Scientist: A tyrosine on a helix of our target, a HepT-like domain-containing protein, lies against an 84-residue minibinder.

Target: MPHNIALLRADIEDELAKLEELARVFDTVREKLDLEPAEVSVYDRGAIGYLLHNFYSGCENMFRRIAAFFENDIGTDTWHADLLRRMKLNVEGYRPAVIDDELYRLLQDFRGFRHVFRNAYSFELDWERERLVALRFETTLNLVREQVAAFLDGLDELR

Starting binder: QREFTEEEREKLYEFGLAMFLGIVAIYAALKNGNPFPGFEDAKSSVSPELFEEFKEKLEGVTNFEDFEDVMDDFQDEIFSEDNQ

A model of the two together, with the target as the first chain:
């Protein structure tokens, strides 16, 4: 086993454990997604928005760790522009793809929510828009877990 | 990174309070095995001093980067001790 792969796996597993805690919290608020919009308080929207924000940030942290491990000789400017897109690509001579097209599209929805959240107009968050993203949380987390694990296992097999 | 208008700051303040209490409620539920608490229960789970400090910092936010920094700092404070 390459000594650096074991360290990367430990770092990624630590981030995945944090995402699993978010999944447990999501279970406590799942029923809010079924309420009529008028029954969803600003408090509910805040809590769910926080979950969505932290979910994407956690995924981004994992992807930054992978990029730093394999793309160290590439300039850091590319991290701001297309980190998520780079995770979909097989980077010749550096690493295989981390995520497939389906997961990339799902994660774009979470990234888009965070972007709208950061935009001045996003403080009047459309609950229906937030709800649609939140409905995809569990599916997206399952794919992240599965594909990141498969990526790490594939690295061990390349030895 | 553009600065917020006064209307945007007011809406951010309300949303930031909701996010903060959502964080507190999440950790209360996880730590104690309790259901997601209501708004008043979540508010009572944090010291009055921490809550007032958060509100003061939130009022000073003028752009989204500052907002994220405030939220990250107080999230760390909520997580850093077992007394929440």
């Amino acid at each position: 086993m390459p000594h650096n792969i074991a360290l990367l796996r430990a770092d990624i597993e630590d981030e995945l454990a944090k995402l699993e805690e978010l999944a447990r919290v999501f279970d406590t608020v799942r029923e809010k997604l079924d309420l009529e919009p008028a029954e969803v308080s600003v408090y509910d929207r805040g809590a769910i928005g926080y979950l969505l924000h932290n979910f994407y940030s956690g995924c981004e942290n994992m992807f930054r760790r992978i990029a730093a491990f394999f793309e160290n000789d590439i300039g850091t400017d590319t991290w701001h522009a297309d980190l998520l897109r780079r995770m979909k690509l097989n980077v010749e001579g550096y690493r295989p793809a981390v995520i497939d097209d389906e997961l990339y599209r799902l994660l774009q929805d979470f990234r888009g929510f965070r972007h709208v959240f950061r935009n001045a107009y996003s403080f009047e968050l459309d609950w229906e828009r937030e709800r649609l993203v939140a409905l995809r949380f569990e599916t997206t987390l399952n794919l992240v877990r599965e594909q990141v694990a498969a990526f790490l296992d594939g690295l061990d097999e390349l030895r | 990174q553009r600065e917020f208008t006064e209307e945007e700051r007011e809406k951010l303040y309300e949303f930031g309070l909701a996010m903060f209490l959502g964080i507190v409620a999440i950790y209360a539920a996880l730590k104690n095995g309790n259901p997601f608490p209501g708004f008043e229960d979540a508010k009572s789970s944090v010291s009055p001093e921490l809550f007032e400090e958060f509100k003061e910092k939130l009022e000073g936010v003028t752009n989204f980067e500052d907002f994220e920094d405030v939220m990250d700092d107080f999230q760390d404070e909520i997580f850093s001790e077992d007394n929440q």

Colleague: Every structure and binding effect here is computed, not measured. Substitutions are always in the binder, each design being compared with the best so far, the working design.

Scientist: Is it true that L12I, I23V and F67N would leave binding unaffected?

Colleague: Yes, essentially, in the prediction, so the start stays. On helix 1, position 12 trades target F123 for Y121, and V23 keeps target Y50 while adding A47. On helix 4, N67 loses target F117.

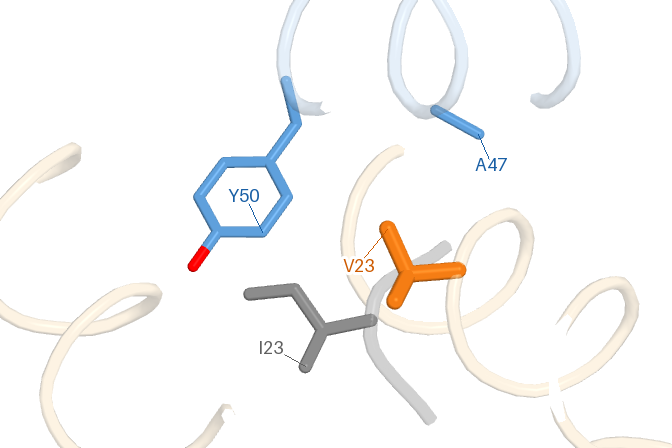
I23V beside target A47 and Y50, with the old side chain gray, the new orange and target residues blue. The close-ups each come from a single predicted structure, whose polar contacts are dashed; the description keeps to bonds found in a majority of the models.

Scientist: Might L12A with M19L bind more poorly?

Colleague: No, predicted binding is similar, and neither is kept. A12 still reaches target F123, and L19, also on helix 1, covers target G46, Y50 and F117 as methionine does.

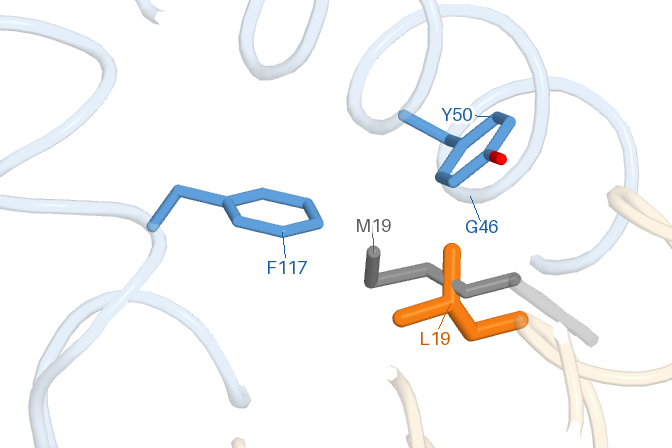
M19L with target G46, Y50 and F117.

Scientist: Are the loop substitutions N34T and G38S likely to strengthen binding?

Colleague: Yes, that is predicted, and this becomes the working design. Unlike glycine, S38 makes a backbone hydrogen bond with target Y43, which binder A25 now touches too. Position 34 has no steady contact either way. The pair may settle the loop.

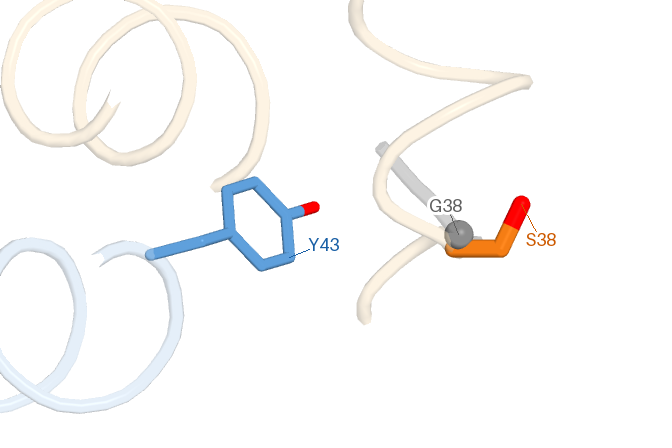
G38S with target Y43.

Scientist: Sort G22Y with F67Y: stronger binder, weaker binder or no change?

Colleague: Much weaker, by prediction, so both are dropped. G22 on helix 1 grazes target Y43 and A47, while F67 now lacks a steady partner. The variant cannot be placed reliably; tyrosine at 22 probably has no room.

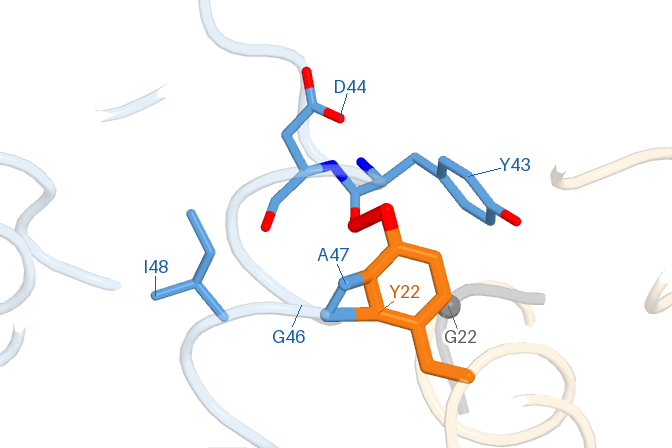
G22Y with target Y43, G46 and A47.

Scientist: Would L12A with F36G leave binding unaffected?

Colleague: No, predicted binding drops, and the working design stands. In the loop, F36 rests against target V29, Y43 and A47, with a backbone hydrogen bond to T28. The variant's placement is uncertain, but L12A appears tolerated earlier, so losing the ring is the likelier cause.

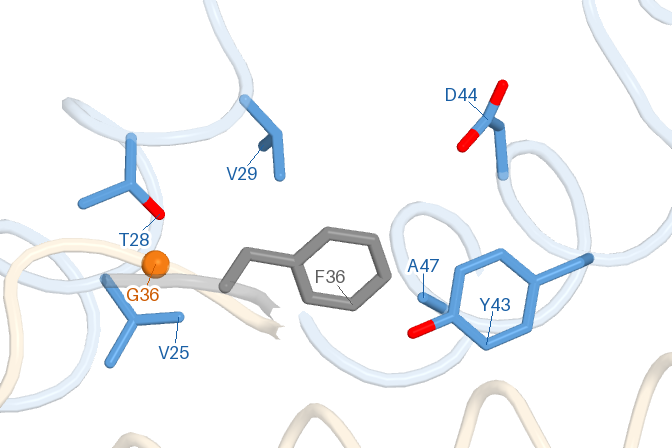
F36G laid onto the earlier design's pose, with target T28, V29, Y43 and A47.

Scientist: Might L12A, I26V and F36L bind more poorly?

Colleague: No, far better binding is expected, and all three carry forward. A12 retains target F123. V26 on helix 1 gives up target V25 but keeps A47, Y50 and L51. L36 releases target Y43 but holds T28, V29 and A47. Smaller hydrophobic side chains may fit more snugly, though none is isolated here.

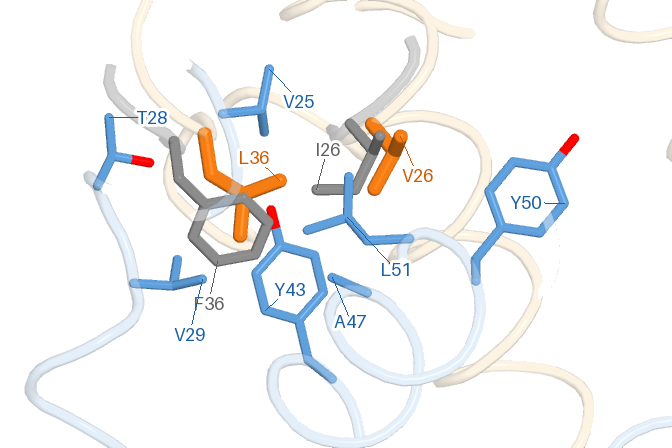
F36L and I26V with target V29, A47, Y50 and L51.

Scientist: Are A25S, A29M and L36N likely to strengthen binding?

Colleague: No, they are predicted to weaken it greatly and are discarded. On helix 1, A25 meets target Y43 and A29 meets target V25, while L36 covers target V29 and A47. The variant has no dependable pose. Burying polar serine and asparagine there may be costly, or methionine may crowd the surface.

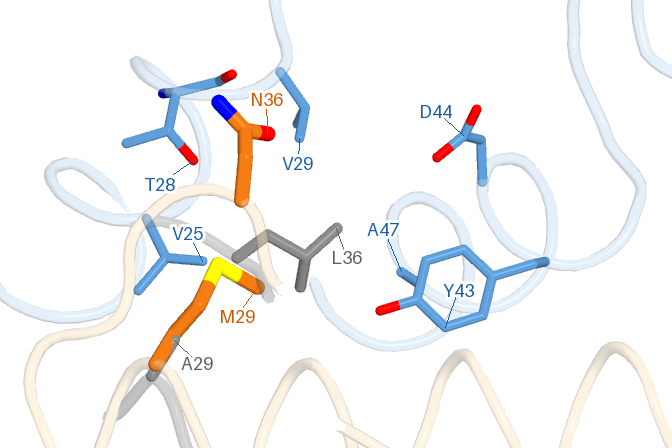
L36N and A29M laid onto the earlier design's pose, with target V25, V29 and A47.

Scientist: Is A18T with G22A stronger, weaker or unchanged?

Colleague: Much stronger in the prediction, and both join the working design. On helix 1, T18 adds target Y43 to alanine's contact with V42. A22 nestles against target Y43, G46 and A47, which glycine only brushes. A methyl plausibly fills a gap too small for tyrosine, though threonine may share the credit.

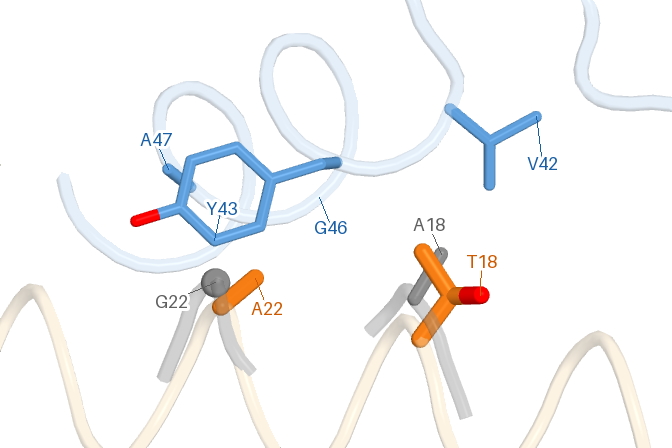
G22A and A18T with target V42, Y43, G46 and A47.

Scientist: Is it true that A29F with S38V would leave binding unaffected?

Colleague: No, modelled binding falls sharply, so neither stays. F29 extends beyond target V25 to R24 and T28, but V38 loses serine's light touch on target Y43, and binder A22 and A25 lose that tyrosine too. The bulky ring may wedge the helices apart.

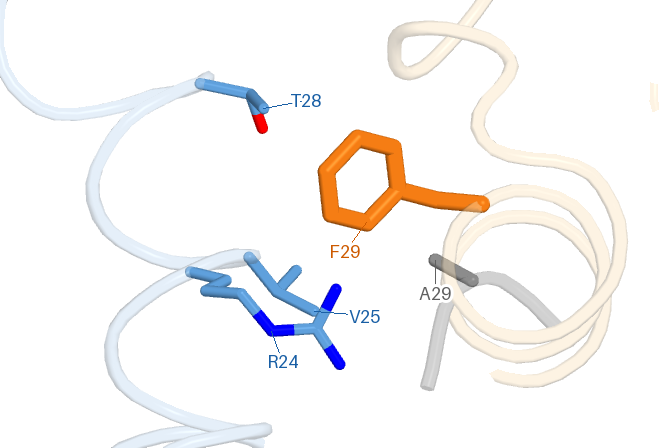
A29F with target R24, V25 and T28.

Scientist: Might F39L, F67V and F79Y bind more poorly?

Colleague: Yes, poorer binding is expected, and they are set aside. L39 on helix 2 keeps target Y43. On helix 4, V67 only skims target F123, and Y79 only skims target Y50 and N54. The phenylalanines sit more firmly, so looser packing may be responsible.

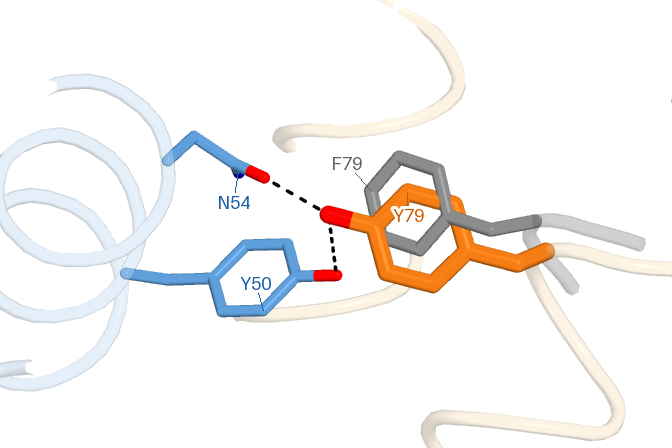
F79Y with target Y50 and N54.

Scientist: Is F15V with P37M likely to strengthen binding?

Colleague: No, the prediction is neutral, so neither is adopted. On helix 1, V15 keeps target F123 but loses V42, F117 and L125. Loop residue M37 preserves proline's backbone hydrogen bond to target Y43. New backbone bonds to target Y121 and R24 may compensate.

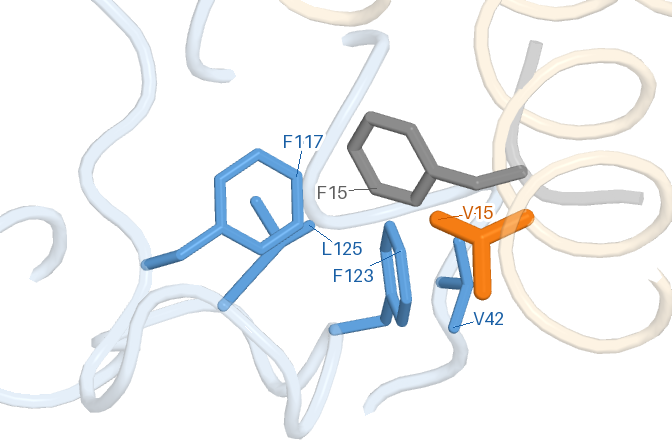
F15V with target V42, F117, F123 and L125.

Scientist: Sort K11L with L21I: stronger, weaker or no change?

Colleague: No predicted change, and the working design remains. On helix 1, position 11 moves from target S122 to F123, and I21 firms up a faint contact with target Y43. Binder R2 and E8 lose target Y121, perhaps cancelling those gains.

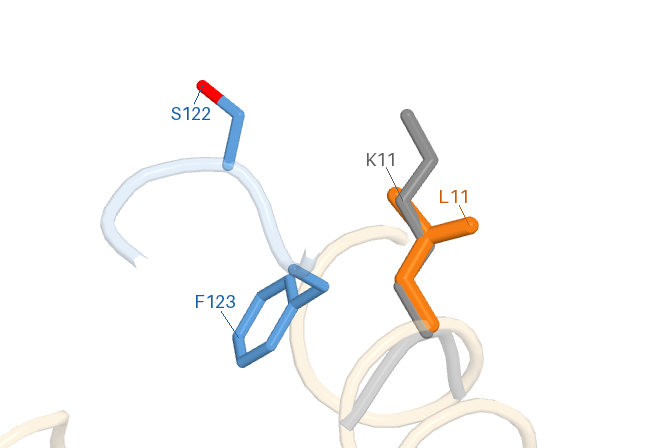
K11L with target S122 and F123.

Scientist: Would F39E with F79Y leave binding unaffected?

Colleague: Yes, computed binding is about the same, and neither is retained. E39 still lies against target Y43, presumably through its methylene groups, while Y79 loses target Y50. This suggests F79Y alone does not explain the earlier drop with F39L and F67V.

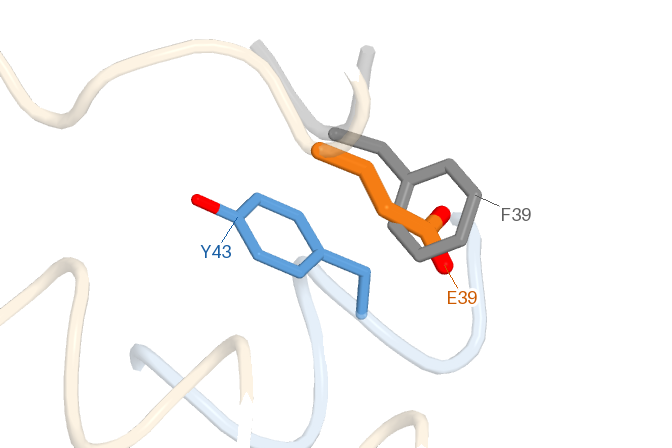
F39E with target Y43.

Scientist: Might M19S with L36I bind more poorly?

Colleague: No, similar binding is expected, so the working design holds. S19 loses target G46 and H115. I36 trades target T28 and V29 for V25, keeping Y43 and A47. A new hydrogen bond from binder Q75 to target H53 may offset the losses.

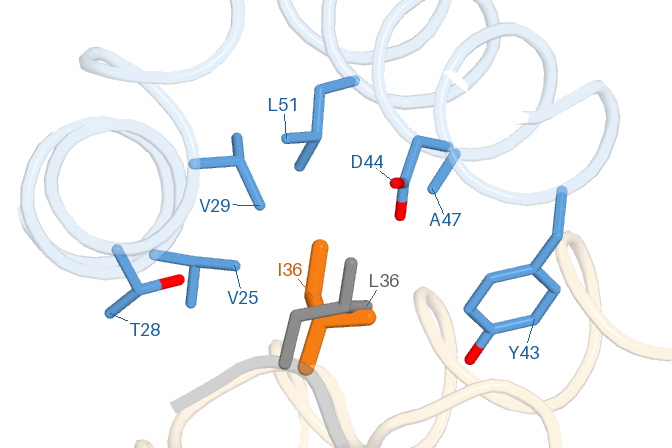
L36I with target V25, T28, V29, Y43 and A47.

Scientist: Are F4V, V26I and A42L likely to strengthen binding?

Colleague: No, predicted binding is far weaker, and they are rejected. Loop residue V4 loses target Y121 and F123, L42 on helix 2 slips almost off target Y43, and the binder shifts. I26 keeps valine's partners, target A47, Y50 and L51. Either the lost ring or added bulk could be responsible.

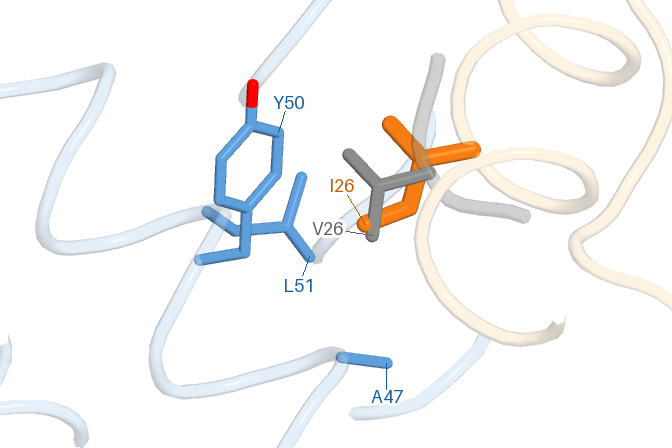
V26I with target A47, Y50 and L51.

Scientist: Is E10A with I23A stronger, weaker or unchanged?

Colleague: Stronger, as modelled, and both are kept. Position 10 on helix 1 has no steady contact before or after. A23 still meets target Y50, and binder M19 and A22 now reach it too, suggesting that trimming isoleucine lets the helix approach. E10A could also help, since alanine favors helices.

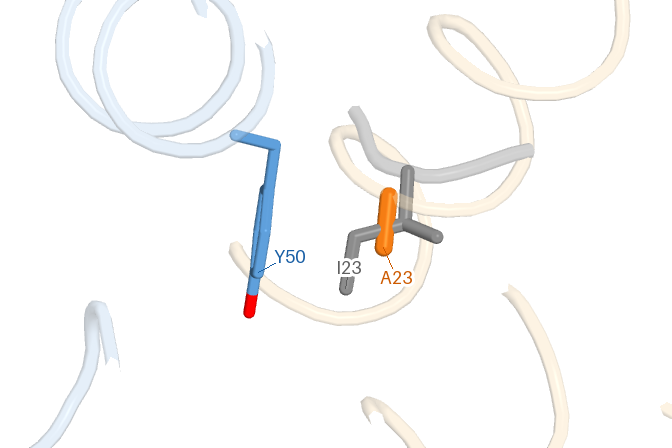
I23A with target Y50.

Scientist: Which design is best overall?

Colleague: This one, predicted to bind far better than the start, with a confidently modelled interface. It carries E10A, L12A, A18T, G22A, I23A, I26V, N34T, F36L and G38S.

Final binder: QREFTEEERAKAYEFGLTMFLAAVAVYAALKNGTPLPSFEDAKSSVSPELFEEFKEKLEGVTNFEDFEDVMDDFQDEIFSEDNQ

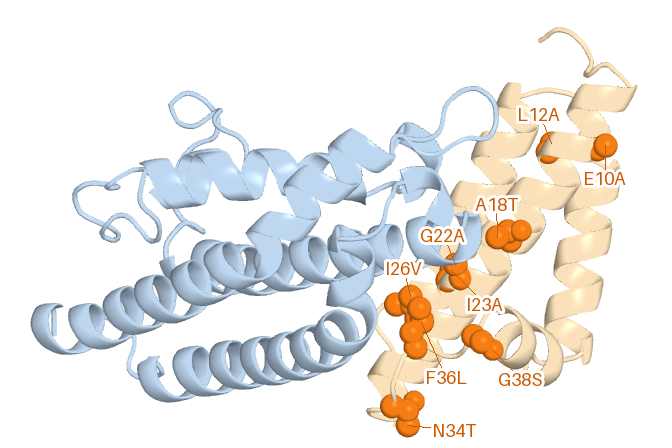
The final complex, with the target pale blue, the binder pale orange and side chains that differ from the start as orange spheres.

Scientist: So what does this target want from a binder?

Colleague: The predictions favor a compact helix 1 face against target Y43, A47 and Y50: threonine at binder position 18, alanines at 22, 23, 25 and 29, and valine at 26. The following loop does well with leucine or isoleucine at 36 and a backbone hydrogen bond to target Y43. Binder F4, F15, F64 and F67 cover target F123, though position 15 can tolerate valine, and binder D72 forms a salt bridge with target R118.

Because substitutions come in groups, the cautions are inferences: avoid large side chains at binder positions 22 and 29, glycine or asparagine at 36, and shrinking 4 while enlarging 26 and 42.